Scientist: The target is a cadmium efflux system accessory-like protein from Actinomycetes, with this sequence: MRARDNVADASELQKHLTGDTLTVATTMLGLLADPTRLRLLAALVPTDQDVSALTTTTGAARPAVSQHLAKLRLAGLVRVRREGRRQVYALAGPHIATLITEVLHAAARHR

The starting design is a 74-residue minibinder: MKVKKNNPTFEFEMDATITGGYVYFDIKYGGTSIKLVAPADEAKDLMLVYKDIAENDTEQNRALLRLLIRRFRR

This is the structural model for those sequences.
């Protein structure tokens, strides 16, 4: 088993408990604590979407969606690419997708 | 373009200048002057967030501002 190569053990997690990492992590968690931002992140789990699609999916007003997406992007939770004149948003990586999925699954267990 | 908000408990000023494909931000925050540089196509998201920070003094926005300074100060 290659545990030290492929997974974080308790020692590796303790290295992430440094001040800078904790500051970034708590900022990210604070952003997740908003229902609209969580809906936006959940909508991006199955597919990348532009702002117009996200406003339709969440029902939030476009200026608010743009503001939320800007915060999420600059905090490293989503990334953006241009396709022509469209800005298409995606989750920043598979570990963000796993985070969002697990939070929602855990919440669903408690109804 | 300039974004200014000053009150007794929160000092935040931002001046943005677009030149040569880049946006240059001069930010005054809590008595400290900070210079940030970003590609011009990132300027819109940064200005949206800075405007919200200037208009809403919350702990989340203070934390987000510190994160942005860390990421974009060069």
């Amino acid at each position: 088993m290659r545990a030290r190569d492929n997974v974080a053990d308790a020692s590796e997690l303790q290295k992430h408990l440094t001040g800078d990492t904790l500051t970034v992590a708590t900022t990210m968690l604070g952003l997740l604590a908003d229902p609209t931002r969580l809906r936006l992140l959940a909508a991006l789990v199955p597919t990348d979407q532009d702002v117009s699609a996200l406003t339709t999916t969440t029902g939030a007003a476009r200026p608010a969606v743009s503001q939320h997406l800007a915060k999420l992007r600059l905090a490293g939770l989503v990334r953006v690419r241009r396709e022509g004149r469209r800005q298409v948003y995606a989750l920043a990586g598979p570990h963000i997708a796993t985070l969002i999925t697990e939070v929602l699954h855990a919440a669903a267990r408690h109804r | 373009m300039k974004v200014k908000k000053n009150n007794p408990t929160f000092e935040f000023e931002m001046d943005a200048t677009i030149t040569g494909g880049y946006v240059y931000f001069d930010i005054k925050y809590g008595g400290t002057s900070i210079k940030l540089v970003a590609p011009a196509d990132e300027a819109k998201d940064l200005m949206l967030v800075y405007k919200d920070i200037a208009e809403n003094d919350t702990e989340q926005n203070r934390a987000l501002l510190r994160l942005l300074i860390r990421r974009f100060r060069r």

How does it sit on the target?

Colleague: Every structure and outcome here is computed by prediction, and none is measured. The binder lays two helices against a mostly helical surface. On its first helix, Asp45 and Asp52 form salt bridges with target Arg73 and Lys71, while Leu46 and Val49 rest against target Leu74. On its second, Leu68 and Phe72 also meet Leu74, Leu67 covers target Val24 and Thr27, and Arg70 pairs with target Asp20.

Scientist: Each trial mutates the best binder so far, the parent. What does L48K do?

Colleague: It ranks worse. Binder Leu48, on the first helix, has a backbone hydrogen bond with target Gln67. With lysine there, the binder cannot be placed reliably, so there are no new contacts to explain the drop.

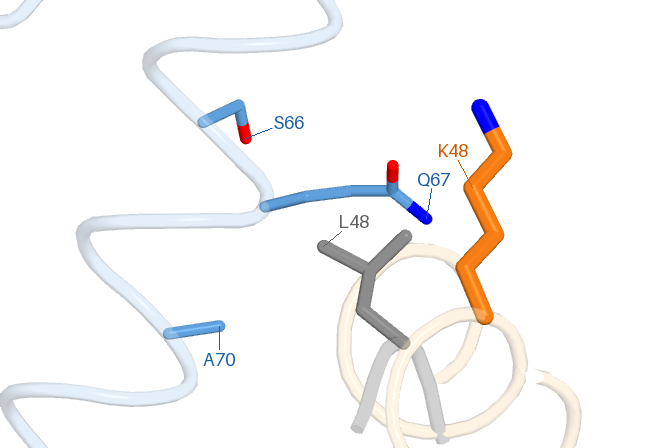
L48K is shown near target Ser66, Gln67 and Ala70, with the old side chain gray, the new one orange and target residues blue. Dashes in these pictures mark polar contacts in a single prediction; the text goes by what most predictions agree on, which may be fewer bonds.

Scientist: What about Q60E, on the second helix?

Colleague: Predicted affinity is higher, and this becomes the parent. Binder Gln60 touches target Leu31 and hydrogen-bonds to Arg37 and the backbone of Gly30. Glutamate gives up the Gly30 bond, keeps Leu31 and forms salt bridges with both Arg37 and Lys71. It has glutamine's reach plus a negative charge, which probably suits a spot between two basic target residues.

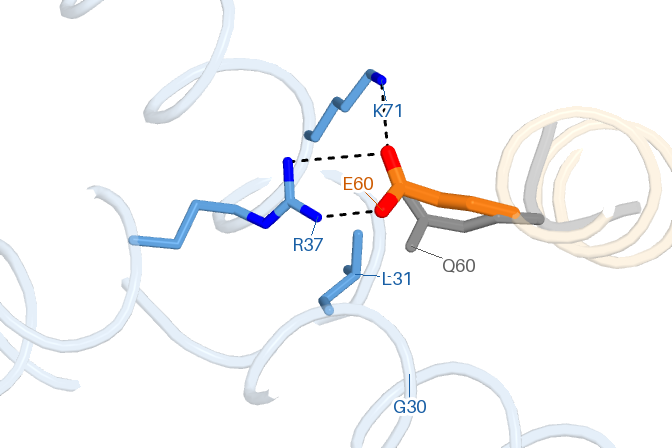
Q60E is shown with target Gly30, Leu31, Arg37 and Lys71.

Scientist: And L48P together with N61V?

Colleague: That ranks far worse. In the parent, Leu48 meets target Gln67 and Ala70, and Asn61 hydrogen-bonds to target Lys71. The mutant has no dependable placement. Proline tends to disrupt helices and valine's side chain cannot hydrogen-bond, so either could be responsible.

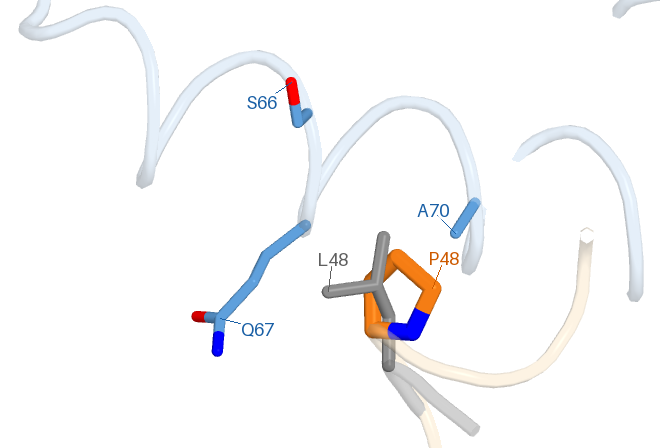
L48P appears beside target Ser66, Gln67 and Ala70.

Scientist: How do D52L and R70K fare?

Colleague: They rank about level with the parent, which stays. Binder Leu52 loses the salt bridge to target Lys71 but lies against that lysine and Gln67. Binder Lys70 preserves the charge pair with target Asp20 and touches Thr23. Nonpolar contacts around target Leu74 also reshuffle. New packing may offset the lost bridge, though neither mutation is tested alone.

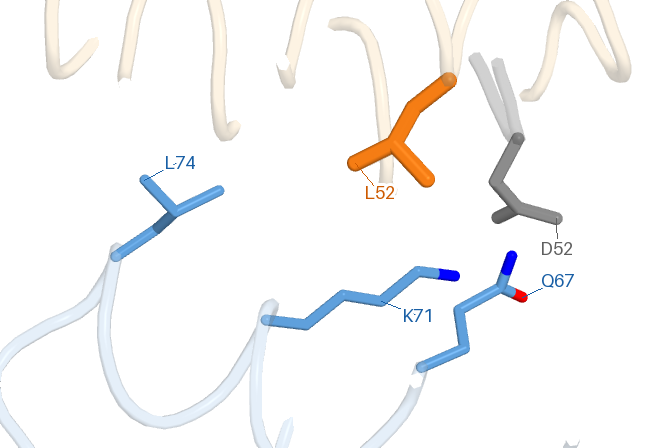
D52L is drawn with target Gln67, Lys71 and Leu74.

Scientist: What happens with D45I and N61I?

Colleague: Predicted affinity is far lower. The parent's Asp45 sits against target Ala70 and Leu74 while pairing with Arg73, and its Asn61 bonds to target Lys71. Isoleucine can supply neither polar interaction, a plausible cause, but the mutant's position is too uncertain to confirm it.

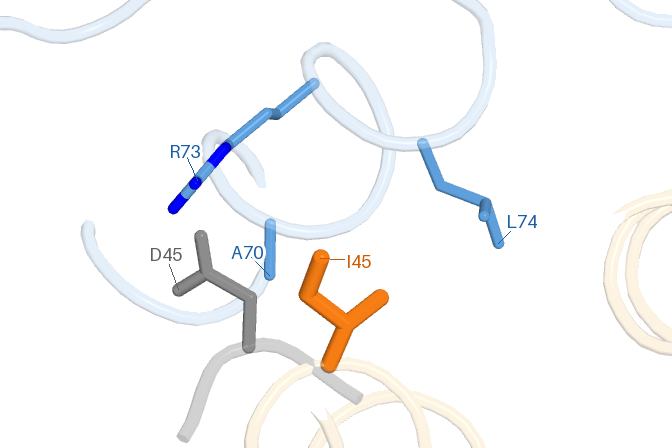
D45I is shown near target Ala70, Arg73 and Leu74.

Scientist: And E60D with L68I?

Colleague: The pair ranks worse. Binder Asp60 only grazes target Arg37, losing glutamate's two salt bridges and its Leu31 contact. Binder Ile68 still meets target Leu74, as leucine does. Other contacts shift too: binder Asp45 and Asn61 lose their polar links, while Asp41 gains a bridge to target Arg82. Aspartate is probably one carbon too short here, although L68I may contribute.

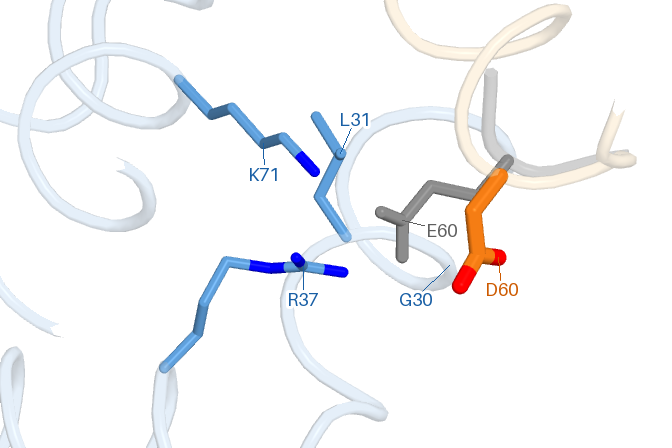
E60D appears with target Gly30, Leu31, Arg37 and Lys71.

Scientist: What does L64E do on the second helix?

Colleague: It lowers predicted affinity. Binder Leu64 nestles against target Leu31 and Lys71. Glutamate trades that packing for a salt bridge to Lys71, and binder Glu60 and Leu67 lose touch with target Leu31 and Ala75, respectively. Nonpolar cover seems more useful here than another acid for a lysine that already has two.

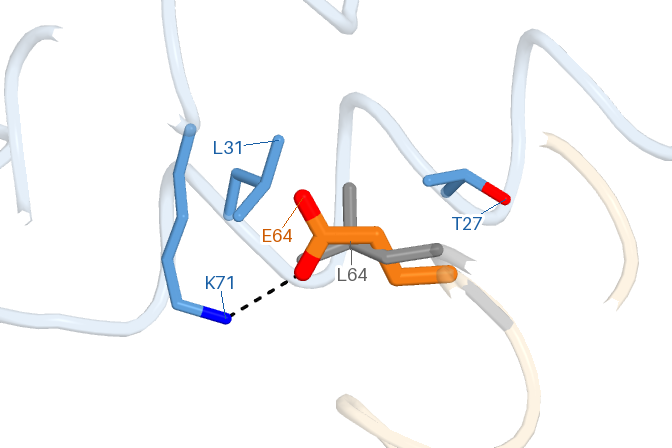
L64E is drawn beside target Thr27, Leu31 and Lys71.

Scientist: How about D52Q?

Colleague: It ranks worse than the parent. Binder Asp52 touches target Gln67 and pairs with Lys71, whereas glutamine makes only a hydrogen bond to Lys71. Binder Leu46 also comes off target Leu74. Since the earlier pair with Leu52 holds level, the charge looks replaceable, but glutamine may offer too little packing in return.

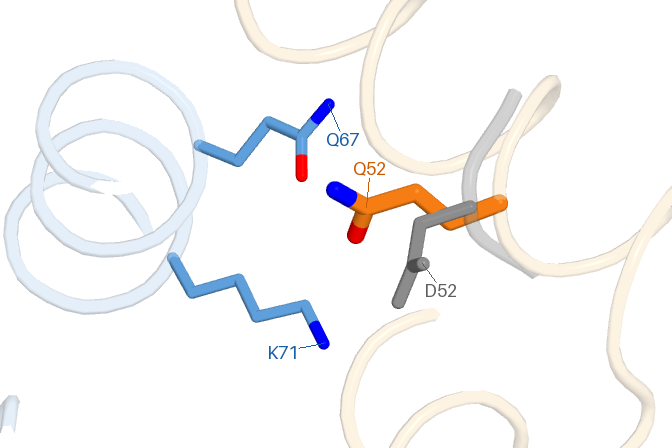
D52Q is shown with target Gln67 and Lys71.

Scientist: And R71M, toward the end of the second helix?

Colleague: Predicted affinity is lower. Binder Arg71 hydrogen-bonds to the backbone of target Leu74. Methionine leans on that leucine instead, and binder Leu46 loses contact with it. This suggests the position needs a hydrogen-bond donor, which methionine's side chain lacks.

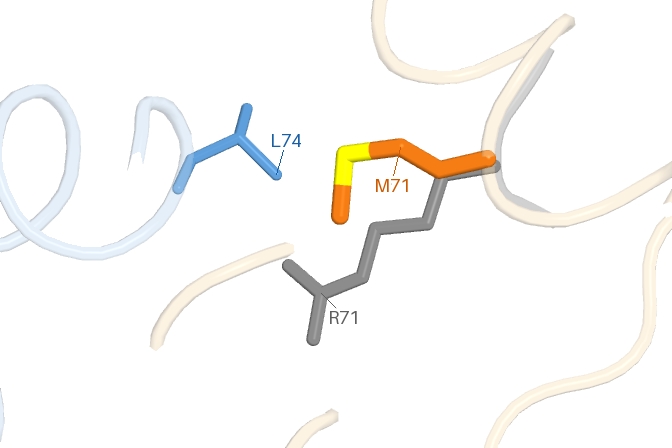
R71M appears next to target Leu74.

Scientist: What comes of D41N with L68P?

Colleague: A worse ranking. Binder residue 41 is peripheral either way, brushing target Arg73 before and Arg82 and Gln87 after. Binder Leu68 lies on target Leu74, but Pro68 meets Asp20 and Val24 in a shifted pose. Binder Leu64 and Leu67 move onto Leu74, while Leu46 and Arg71 let go of it. Proline may distort the second helix, though its effect is not isolated.

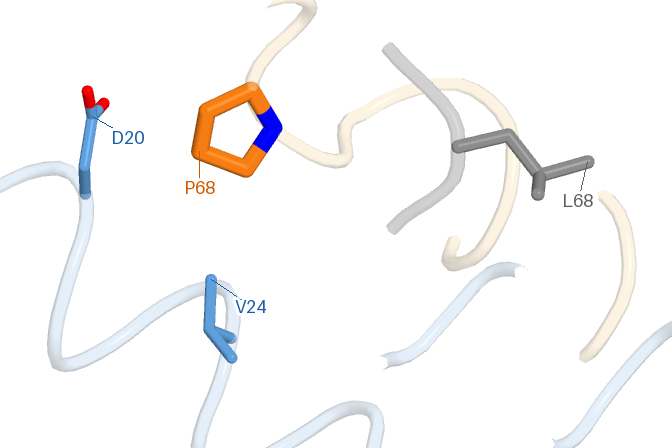
L68P is shown with target Asp20 and Val24, the old binder overlaid on the new pose.

Scientist: What about D45F combined with L48K?

Colleague: Predicted affinity is essentially unchanged, so the parent stays. Binder Phe45 loses the salt bridge but spreads across target Ala70, Arg73 and Leu74. Binder Lys48 leaves target Ala70, lies along Gln67 and hydrogen-bonds to Ser66. Target Leu74 loses binder Leu46 and Val49 but gains Leu64. L48K alone ranks worse, so phenylalanine may compensate, but that earlier parent also lacks Glu60.

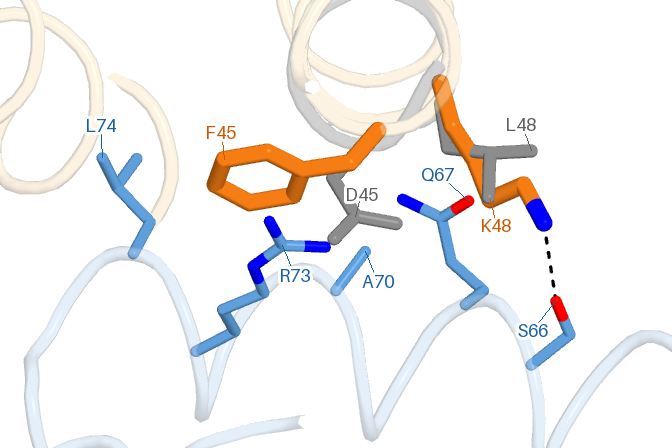
D45F and L48K are drawn with target Ser66, Gln67, Ala70, Arg73 and Leu74.

Scientist: And D45E with N61Q?

Colleague: This trial ranks worse. Binder Glu45 keeps the bridge to target Arg73 and adds a hydrogen bond to Tyr89, on a strand, but leaves Leu74, as do binder Leu46 and Val49. Binder Leu67 moves onto it, and Gln61 loses asparagine's bond to target Lys71. Both mutations lengthen a side chain while keeping its chemistry, so spacing may be the problem.

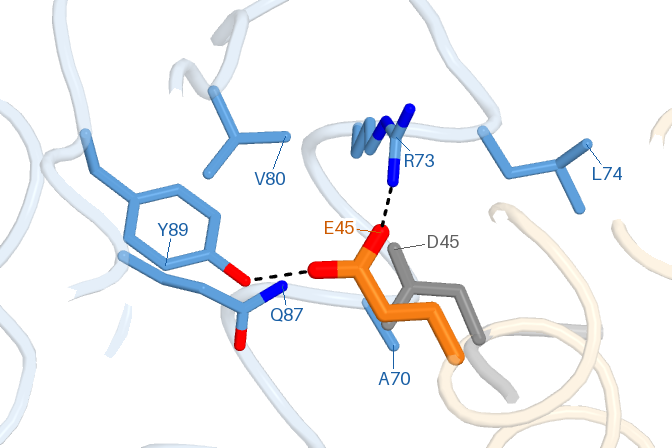
D45E appears among target Ala70, Arg73, Leu74, Val80, Gln87 and Tyr89.

Scientist: How do L48I and A63S fare?

Colleague: They rank better, and both carry forward. Binder Ile48 fits against target Gln67 and Ala70, without the earlier backbone bond. On the second helix, Ala63 hardly reaches target Thr27, while Ser63 hydrogen-bonds to it. Binder Asp45 also gains packing against target Arg73. The benefit could come from the reshaped nonpolar side chain, the small hydroxyl facing a threonine, or both.

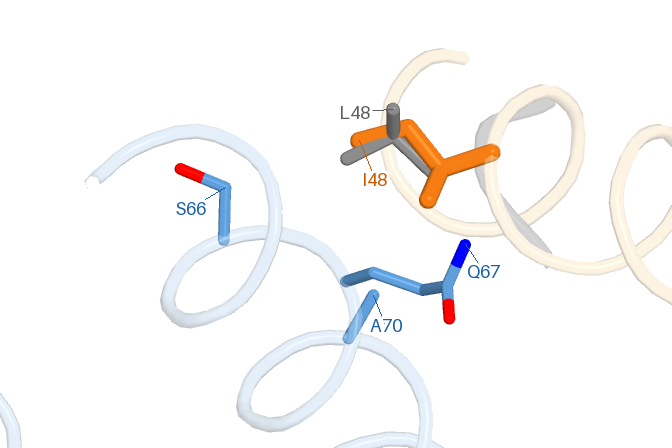
L48I is shown beside target Ser66, Gln67 and Ala70.

Scientist: What does R66E do?

Colleague: The ranking holds about steady, and the mutation is not kept. Binder residue 66 is on the second helix, but neither side chain makes lasting contact with the target, which probably explains why reversing the charge matters so little.

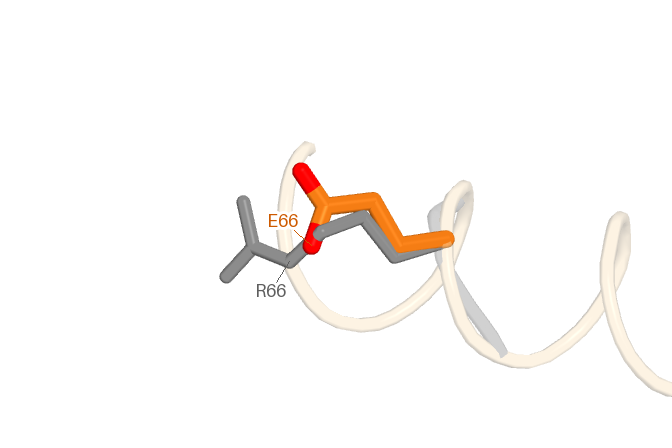
R66E is shown with no target residue close enough to draw.

Scientist: And R73S, in the binder's tail?

Colleague: Predicted affinity is lower. Neither arginine nor serine there engages the target steadily. Elsewhere, the target's own Arg73 loses a salt bridge with binder Glu42 and packing with binder Asp45. The contacts do not show how the mutation leads to that.

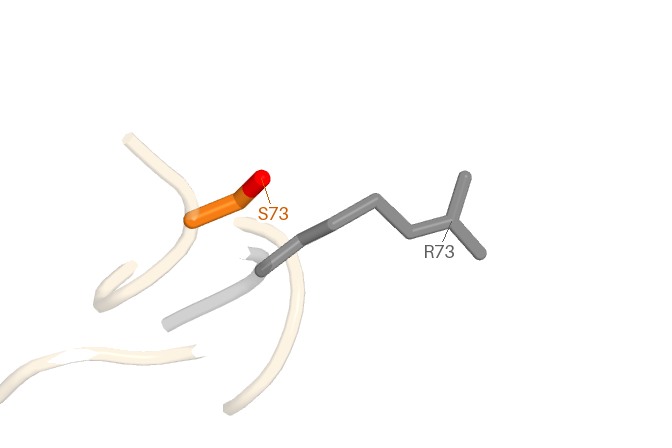
Binder R73S appears without any target residue in drawing range.

Scientist: What about D45Q with S63L?

Colleague: Together they rank far worse. Binder Gln45 keeps target Ala70 and bonds to Tyr89, but loses Leu74 and Arg73, salt bridge included. Binder Leu63 merely skims target Thr27, where serine makes a hydrogen bond. Each helix gives up a polar anchor, and both losses may count.

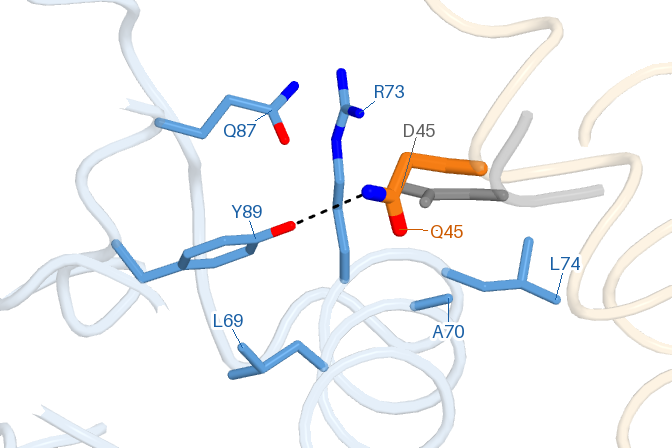
D45Q is drawn with target Leu69, Ala70, Arg73, Leu74, Gln87 and Tyr89.

Scientist: And T9N with A16P, in the binder's loops?

Colleague: Predicted affinity is higher, making this the parent. Neither position holds a target contact before or after. Target Arg73 gains a backbone hydrogen bond with binder Asp41 but loses the Glu42 bridge and the Asp45 packing. Proline might stiffen its loop, but the contacts leave the gain unexplained.

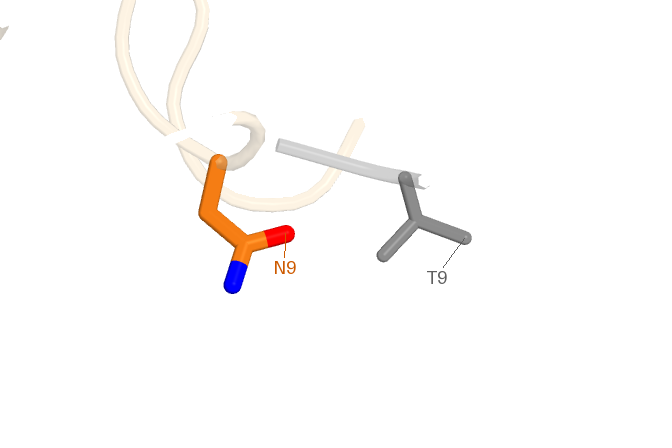
T9N is shown with the old binder overlaid on the new pose and no target residue near enough to draw.

Scientist: What happens with I34Y and R73S?

Colleague: They rank about the same, and the parent stays. Binder positions 34, on a strand, and 73 have no stable contact with the target in either form. The earlier cost of R73S does not show here, which could reflect Tyr34 or the changed parent.

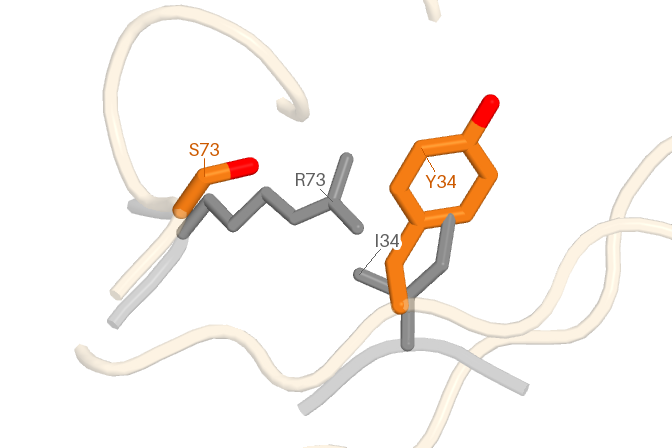
I34Y and R73S appear with no target residue in drawing range.

Scientist: Which design is best overall?

Colleague: The one carrying T9N, A16P, L48I, Q60E and A63S. It ranks far better than the start, and its interface is predicted with confidence. Its sequence is: MKVKKNNPNFEFEMDPTITGGYVYFDIKYGGTSIKLVAPADEAKDLMIVYKDIAENDTEENRSLLRLLIRRFRR

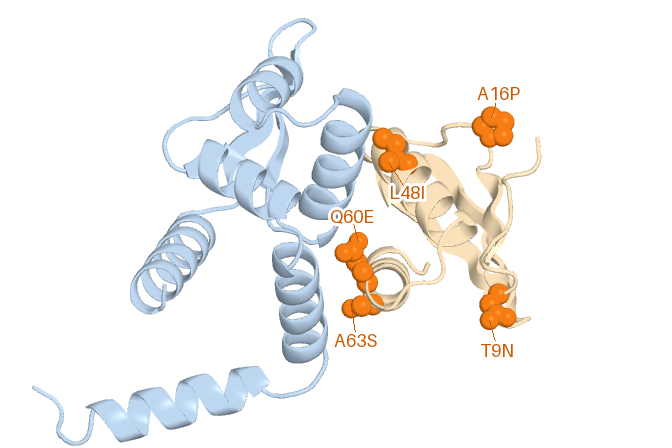
The final complex shows the target in pale blue and the binder in pale orange, with side chains that differ from the start as orange spheres.

Scientist: So what does this target want from a binder?

Colleague: The predictions favor a nonpolar center edged with matched charges. Binder Leu46, Val49 and Leu68 gather around target Leu74, Leu64 lies along target Lys71, and Leu67 covers target Val24 and Thr27. The clearest preference is glutamate at binder position 60, reaching both target Arg37 and Lys71. Binder Asp45 and Asp52 pair with target Arg73 and Lys71, although phenylalanine and leucine, respectively, hold level in double mutants. A basic residue at binder position 70 meets target Asp20.

They also favor binder Arg71 bonding to the target backbone and, on evidence from paired mutations, isoleucine at 48, asparagine at 61, serine at 63 and the two loop changes. They argue against proline in the interface helices, an acid at 64, glutamine at 52, and changes in length or polarity that break existing bonds. An added salt bridge or hydrogen bond may not repay the packing it displaces.